Designing a minibinder against a gammaproteobacterial MIP18 family-like domain-containing protein

Target sequence: MQLPDDASDAAVEQLVWQQLRACFDPEIPFNIVDLGLVYEAMLGHRDDGQRTVQVKMTLTAPGCGMGGILVDDVRSKLELIPTVVEANVELVFDPPWGRHMMSESARLETGMF

Starting binder sequence: SLAEERFERGLRFYERNVVRKPGLSREERLRAFARHLAIAYSFYEAQIRYYRRRGEEGELREAVRAFARAWRALVELAREDLRRQ

Structure prediction before any mutation:
């Protein structure tokens, strides 16, 4: 993954969402962004100009252990973005996830209305 | 195992929503197969990274074995599905 040395926050934010779309739910085989699992993704800065990312996300079902694996995958992929030195991923369960949070395209492709 | 359960759920989803779903064109079935392969590989990579980082060698070995079985099962389901088309 490559960025110009002076990449803007907007360019980095685009990569944040791109990386999030590369993460998949273990229960419903679709990316976590289109499933509506990402409640918040915010870019931050350190004094030296290095970036951090804060993510609040949930799961489609309280998992038997795959939640930790998904969180680690999200964090690892966000930390691949040049200039991002730390990603903090928090699992939250309020509000609880429901199918109404899915994008229309995800509902159509999965048959979940 | 946890790995087996995860891959089996994905496999059952593919079987129910693609293989056993009437009315899909051959092109739609191929696209769905490619998507499900990519998702299975993504779960595999996530598990391998997670278990390796934590030094959980038993779970790492199980994830490798479960993935190999799931990959073969997915390919065989797809071959049978596309043969019937």
């Amino acid at each position: 993954m490559q960025l110009p040395d002076d990449a803007s926050d907007a360019a980095v934010e685009q990569l944040v969402w791109q990386q999030l779309r590369a993460c998949f739910d273990p229960e419903i085989p679709f990316n976590i962004v289109d499933l509506g699992l990402v409640y918040e993704a915010m870019l931050g800065h350190r004094d030296d100009g290095q970036r951090t990312v804060q993510v609040k996300m949930t799961l489609t079902a309280p998992g038997c252990g795959m939640g930790g694996i998904l969180v680690d995958d999200v964090r690892s992929k966000l930390e691949l973005i040049p200039t991002v030195v730390e990603a903090n991923v928090e699992l939250v369960f309020d509000p609880p996830w429901g199918r109404h949070m899915m994008s229309e395209s995800a509902r159509l492709e999965t048959g979940m209305f | 195992s946890l790995a087996e359960e995860r891959f089996e759920r994905g496999l059952r989803f593919y079987e129910r929503n693609v293989v056993r779903k009437p009315g899909l064109s051959r092109e739609e079935r191929l696209r769905a197969f490619a998507r499900h392969l990519a998702i299975a590989y993504s779960f595999y990579e996530a598990q391998i990274r997670y278990y390796r980082r934590r030094g959980e060698e038993g779970e790492l070995r199980e994830a490798v074995r479960a993935f190999a079985r799931a990959w073969r099962a997915l390919v065989e389901l797809a071959r049978e599905d596309l043969r019937r088309q």

The site combined the target's loop from Phe24 to Phe30, a helical surface from Met66 to Lys77, and a patch around Thr110. The binder's first helix ran along the loop, with Arg6 and Arg9 pairing with target Glu27 and Phe13 lying on target Pro29 and Thr110. Its second helix set Ile39, Ser42 and Phe43 against the loop, then continued over the helical surface, where Arg49 and Arg53 met the target's Asp73 and Asp72. All structures and effects on binding were computed, and none was measured.

Round 1. Arg6Ala + Phe13Trp ranked about level with the starting design and was not kept. Binder Arg6 had formed a salt bridge with target Glu27, hydrogen-bonded to the Pro26 backbone and rested against Pro26 and Met66, whereas alanine only grazed Pro26. Tryptophan covered target Pro29 and Thr110 as phenylalanine had. Either the arginine's contacts were worth little, or the larger ring made up for them.

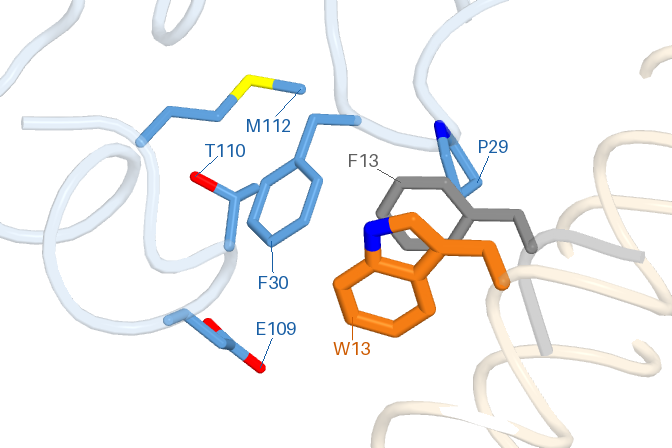
Phe13Trp near target Pro29, Phe30, Glu109, Thr110 and Met112, with the old side chain gray, the new one orange and target residues blue. In every panel, a dashed line is a polar contact in that particular model; the text counts only contacts that most of the models share.

Round 2. Ile39Thr + Tyr50Ala was predicted to diminish binding. Threonine kept the isoleucine's contacts with target Phe24 and Pro29, but alanine scarcely reached the patch of Gly68, Ile69 and Asp72 that the tyrosine had covered. A few contacts appeared elsewhere, while binder Arg49 left target Ser76. Losing the ring was a plausible cause, although the more polar threonine may also have contributed.

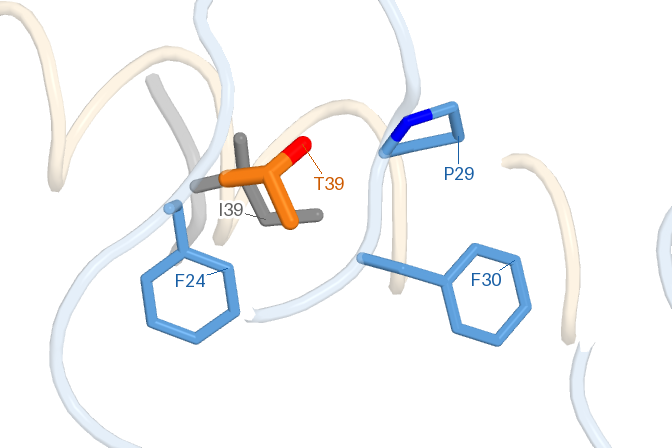
Ile39Thr beside target Phe24, Pro29 and Phe30.

Round 3. Phe13Tyr + Arg53Asn was predicted to be tolerated, and the starting design stayed. Tyrosine sat on the same target residues, Pro29 and Thr110. Asparagine gave up the salt bridge to target Asp72, but also removed a positive charge from beside target Arg75. Binder Arg54 took over the pairing with Asp72, which may have cushioned the change.

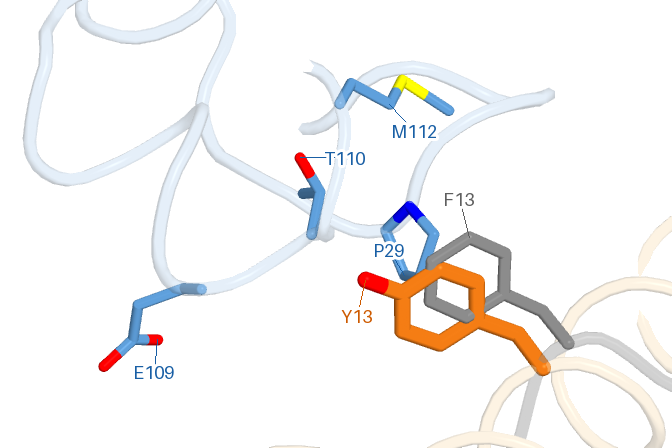
Phe13Tyr with target Pro29, Glu109, Thr110 and Met112.

Round 4. Phe13Val + Tyr50Val ranked far worse. The complex could no longer be modelled with confidence, so there were no new contacts to read. One binder ring had covered target Pro29 and Thr110, the other Gly68, Ile69 and Asp72. Short, branched valines probably could not span these surfaces, though the blame could not be divided between them.

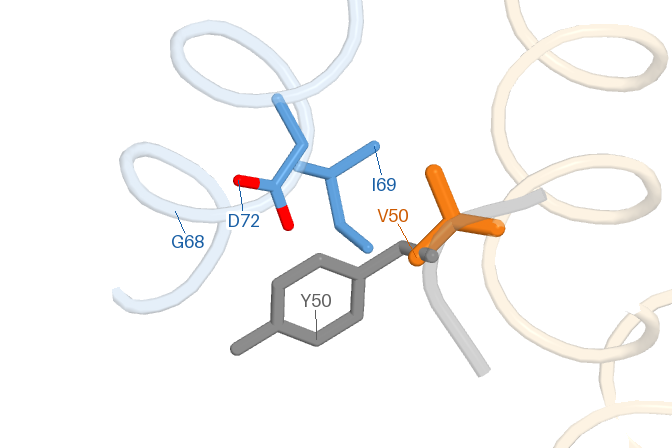
Tyr50Val with target Gly68, Ile69 and Asp72.

Round 5. Arg6Ala + Asn17Gln was predicted to boost binding, and this became the working design. Binder Asn17 had only brushed target Thr110. Glutamine, one methylene longer, lay against it and hydrogen-bonded to its backbone, while binder Phe13 gained contact with target Ile28. Alanine again gave up the arginine's interactions. Glutamine's reach offered a likely explanation, but neither mutation was tested alone.

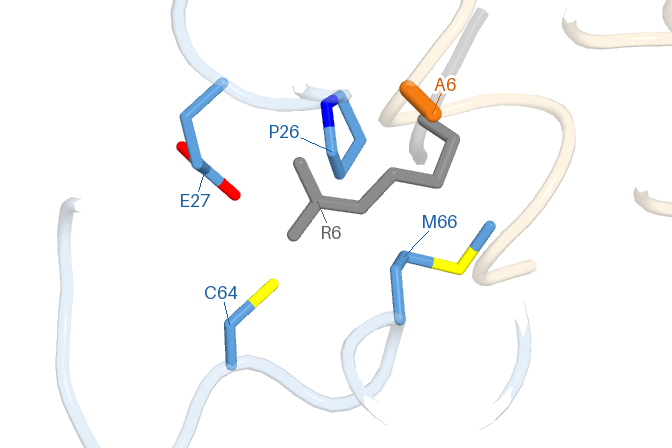
Arg6Ala near target Pro26, Glu27, Cys64 and Met66.

Round 6. Ile39Leu + Phe43Glu ranked far below the working design. The binder adopted a different pose, in which neither new residue held a lasting contact with the target. Previously, Ile39 had rested on target Phe24 and Pro29, and Phe43 on target Pro26 and Met66. Burying a carboxylate against such nonpolar partners is costly, which made glutamate the main suspect, although leucine's different branching could also have mattered.

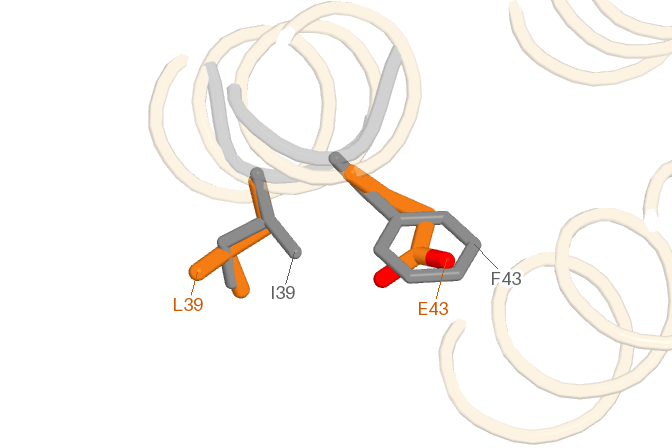
Phe43Glu and Ile39Leu, with the earlier binder superimposed on this round's pose and no target residue near enough to draw.

Round 7. Arg9Ser + Phe13Tyr was predicted to be damaging. Serine hydrogen-bonded to the backbone of target Glu27, but lost the arginine's packing and salt bridge with that residue. Tyrosine held target Pro29 and Thr110 while losing Ile28. Since tyrosine had been tolerated in round 3, suspicion fell on the serine: with Arg6 already gone, it removed the remaining charge partner for Glu27.

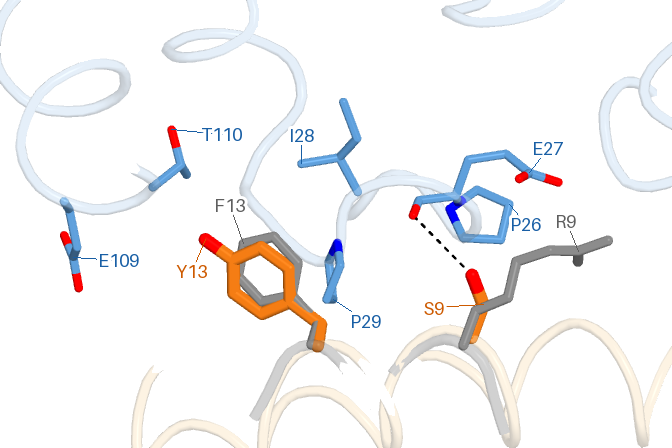
Phe13Tyr and Arg9Ser with target Pro26, Glu27, Ile28, Pro29, Glu109 and Thr110.

Round 8. With Gly10Lys + Phe13Tyr, the ranking hardly moved and the working design stood. Where glycine had just grazed target Pro29, lysine hydrogen-bonded to the backbone of target Asp25 and Pro26. Tyrosine again missed target Ile28, and binder Gln47 lost target Met66, so gains and losses may have cancelled. The result strengthened the inference that losing Arg9 had caused the previous decline.

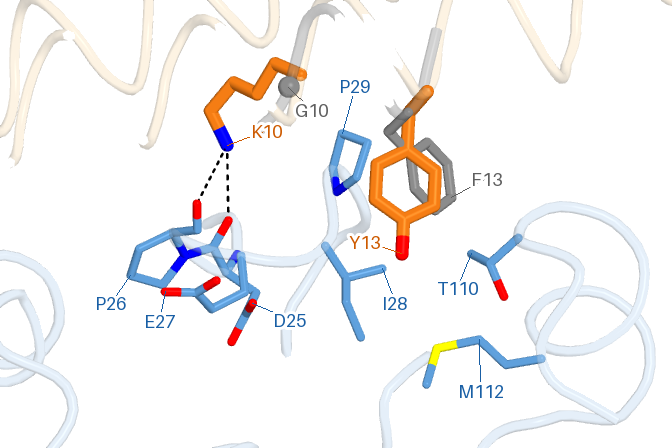
Phe13Tyr and Gly10Lys with target Asp25, Pro26, Glu27, Ile28, Pro29, Thr110 and Met112.

Round 9. Leu30Ile left predicted binding essentially unchanged and was not adopted. This position on the binder's second helix had no persistent target contact with either side chain, so exchanging one hydrophobic isomer for another gave the target nothing new.

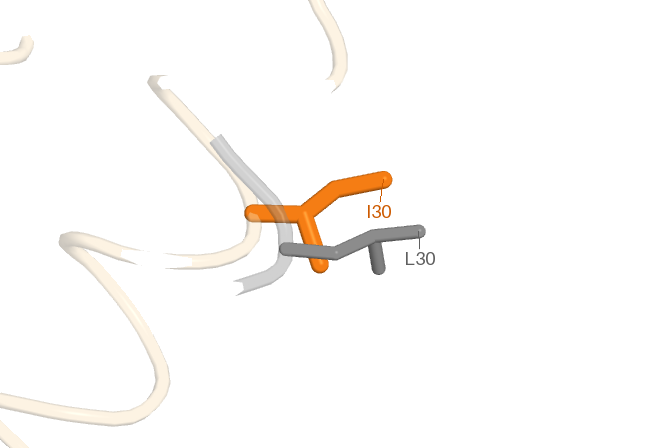
Leu30Ile, with no target residue near enough to draw.

Round 10. Ser42Ile + Tyr51Trp was predicted to be severely damaging, and no reliable pose emerged. Binder Ser42 had fitted against target Phe24 and hydrogen-bonded to target Lys77, while binder Tyr51 had touched target Ile69. Both replacements added bulk, and isoleucine also removed a hydroxyl. Crowding was a reasonable guess, but it could not be pinned on either position.

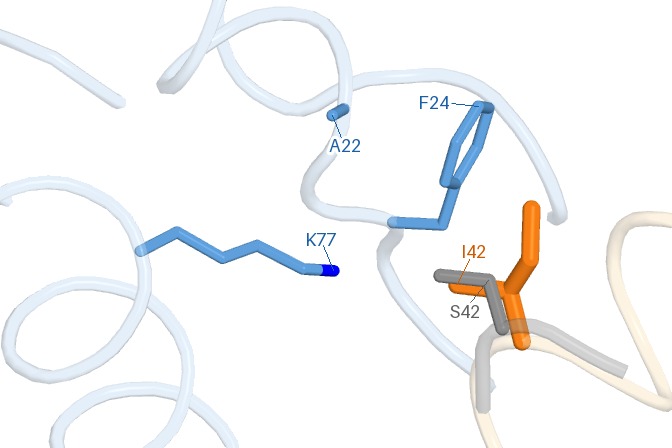
Ser42Ile with target Ala22, Phe24 and Lys77.

Round 11. Phe43Ile ranked better and was carried into the working design. The binder's phenylalanine had lain on target Pro26 and Met66, and isoleucine kept Pro26 while exchanging Met66 for Phe24. As a lone mutation, it could take the credit. A compact, branched hydrocarbon apparently suited this nonpolar stretch of loop better than a broad ring.

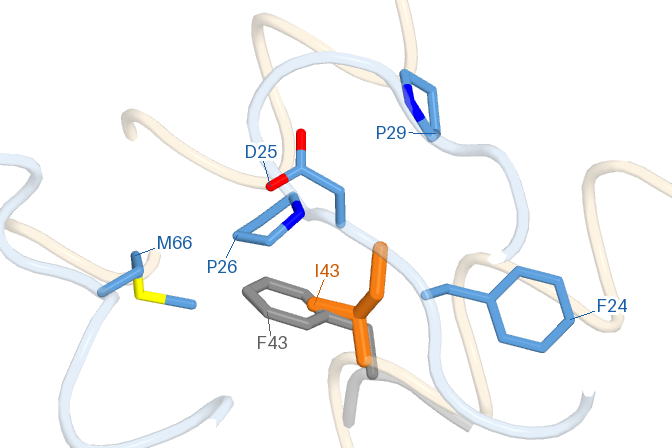
Phe43Ile among target Phe24, Asp25, Pro26, Pro29 and Met66.

Round 12. Arg54Met was predicted to be tolerated, but was not retained. Neither side chain engaged the target consistently. Binder Arg54 had paired with target Asp72 in round 3, when Arg53 was absent, but with Arg53 present its charge seemed dispensable.

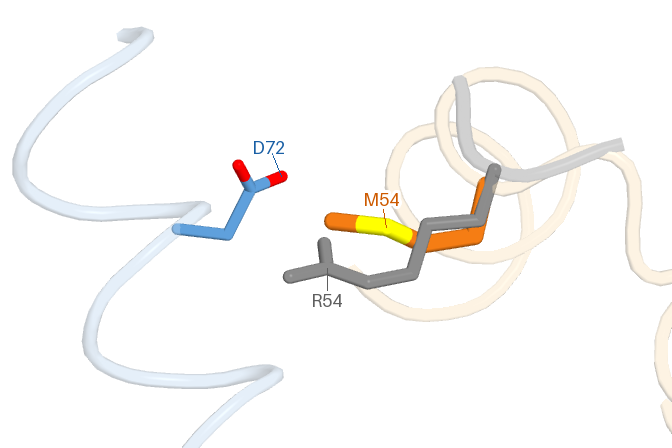
Arg54Met near target Asp72.

Round 13. Arg49Leu ranked much like the working design, which stayed in place. Leucine lost the arginine's salt bridge with target Asp73 and its contact with Ser76, and binder Arg53 lost a hydrogen bond to that same serine. The contacts did not explain why this cost so little, although salt bridges exposed to water often contribute less than their appearance suggests.

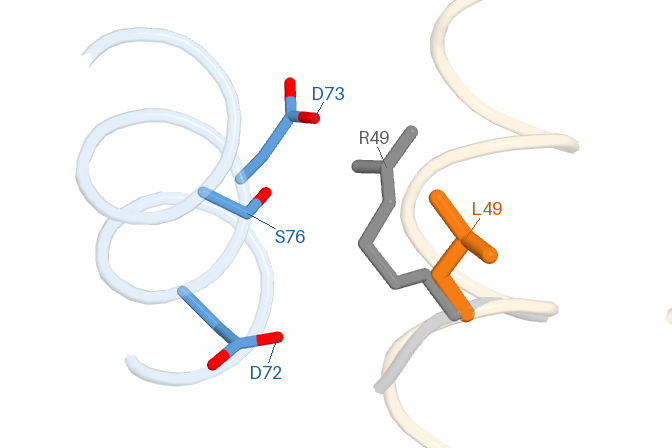
Arg49Leu with target Asp72, Asp73 and Ser76.

Round 14. Phe13His + Gln47Met made no clear difference to predicted binding and was set aside. The smaller, more polar histidine ring stayed on target Pro29 but no longer reached Thr110. Methionine lay against target Met66 and Ile69, just as glutamine had. Its greater hydrophobicity might have offset a loss at position 13, or both changes might have been neutral.

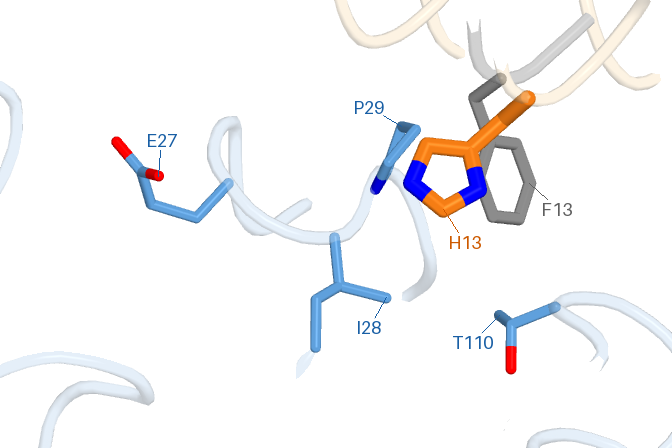
Phe13His with target Glu27, Ile28, Pro29 and Thr110.

Round 15. Gln47Met + Arg54Met also ranked about the same, leaving the working design as it was. Binder Met47 again met target Met66 and Ile69, and binder Met54 made no stable contact. Because Arg54Met alone had been neutral, methionine at 47 appeared to offer little over glutamine, a side chain of similar length.

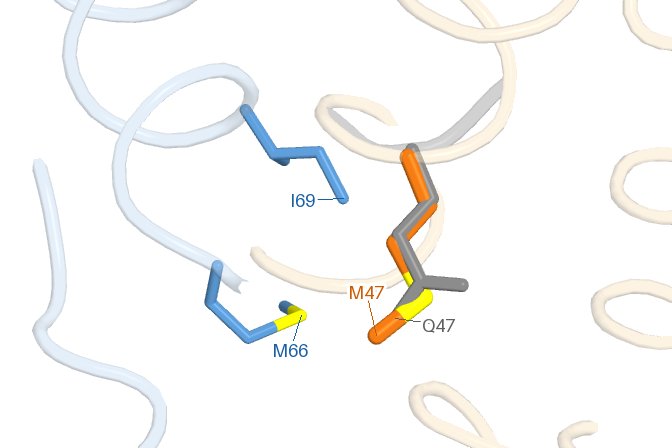
Gln47Met against target Met66 and Ile69.

Round 16. Phe13Trp + Gln17Leu was predicted to be advantageous, and both mutations entered the working design. Tryptophan kept target Pro29 and Thr110, added Ile28 and Met112, and hydrogen-bonded to the Glu27 backbone. Leucine gave up glutamine's hydrogen bond to target Thr110, but stayed against it and reached target Phe30. Binder Arg9 also gained a hydrogen bond to the target's Pro26 backbone. Tryptophan had shown no such reach in round 1, so its fit may have depended on its surroundings, including the leucine one helical turn away.

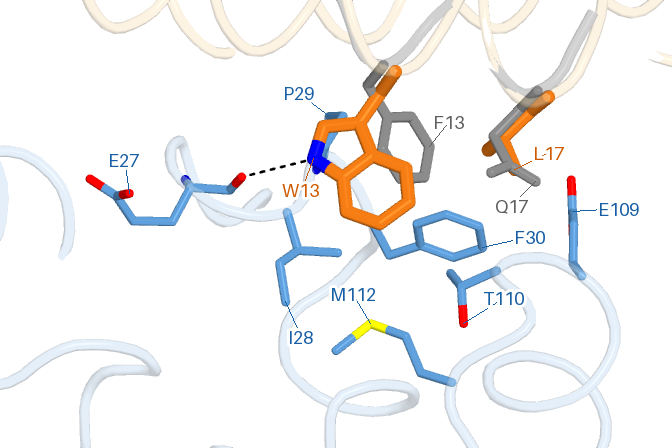
Phe13Trp and Gln17Leu with target Glu27, Ile28, Pro29, Phe30, Glu109, Thr110 and Met112.

Round 17. Gly10Leu + Ile39Val was predicted to be tolerated and was not taken forward. Leucine settled on target Pro29, which glycine had hardly reached, and valine preserved the contacts with target Phe24 and Pro29. However, binder Ile43 lost target Phe24 and Pro26. Packing seemed to have been redistributed along the loop with no net gain.

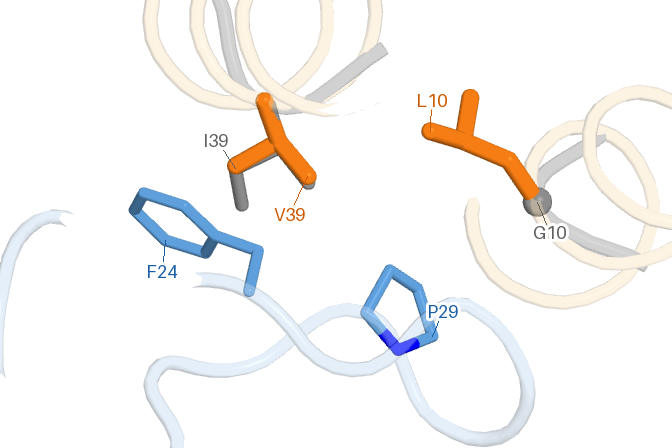
Ile39Val and Gly10Leu with target Phe24 and Pro29.

Round 18. Ala6Lys + Ile39His ranked worse and was dropped. Lysine lay along target Pro26, Glu27 and Met66, formed a salt bridge with Glu27 and hydrogen-bonded to the Cys64 backbone. Histidine kept target Phe24 and Pro29 and added a hydrogen bond to the Asp25 backbone. Binder Leu2 gained target Met66, but Arg9 lost its hydrogen bond to target Pro26, and Leu17 and Ile43 lost target Phe30 and Phe24, respectively. The new polar contacts may not have repaid the cost of shedding water and disturbing their neighbours.

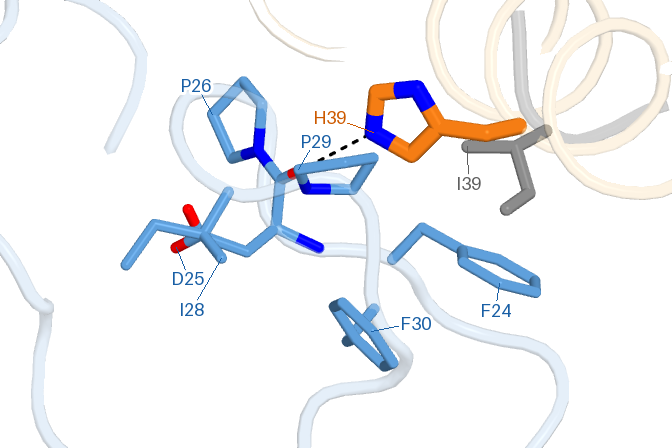
Ile39His among target Phe24, Asp25, Pro26, Ile28, Pro29 and Phe30.

The best design overall was the one from round 16. It differed from the start by Arg6Ala + Phe13Trp + Asn17Leu + Phe43Ile, ranked far better, and had a confidently predicted interface.

Final binder sequence: SLAEEAFERGLRWYERLVVRKPGLSREERLRAFARHLAIAYSIYEAQIRYYRRRGEEGELREAVRAFARAWRALVELAREDLRRQ

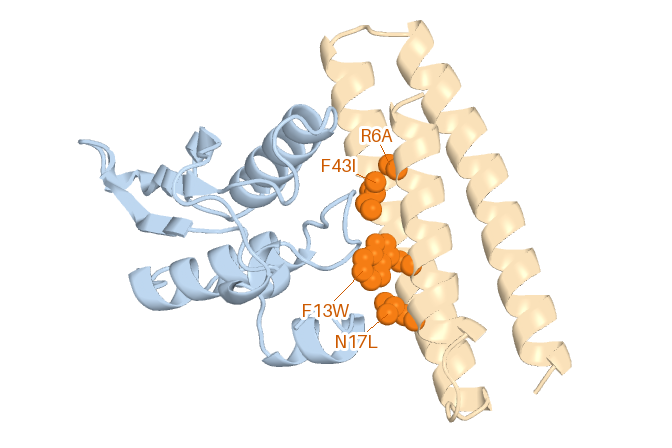
The whole final complex, with the target pale blue, the binder pale orange and side chains that differ from the start as orange spheres.

Taken together, the predictions favored close, largely nonpolar coverage of the target's loop from Phe24 to Phe30 and the neighbouring Thr110. On the binder's first helix, that meant a ring at 13, best as tryptophan alongside leucine at 17, and an arginine at 9 to pair with target Glu27. Alanine was enough at 6. On the second helix, they favored compact, branched hydrocarbons facing target Phe24: isoleucine or valine at 39, and isoleucine at 43. They also supported keeping the small Ser42 and the Tyr50 ring over target Gly68, Ile69 and Asp72, although that evidence came from paired mutations. Binder positions 10, 47, 49, 53 and 54 were more forgiving.

The predictions argued against shrinking the rings at 13 and 50 to small aliphatic side chains, placing polar or charged groups at 39 and 43, and enlarging 42 and 51 together. Extra salt bridges and hydrogen bonds did not reliably improve predicted binding, and a close fit against the target's loop appeared to matter more.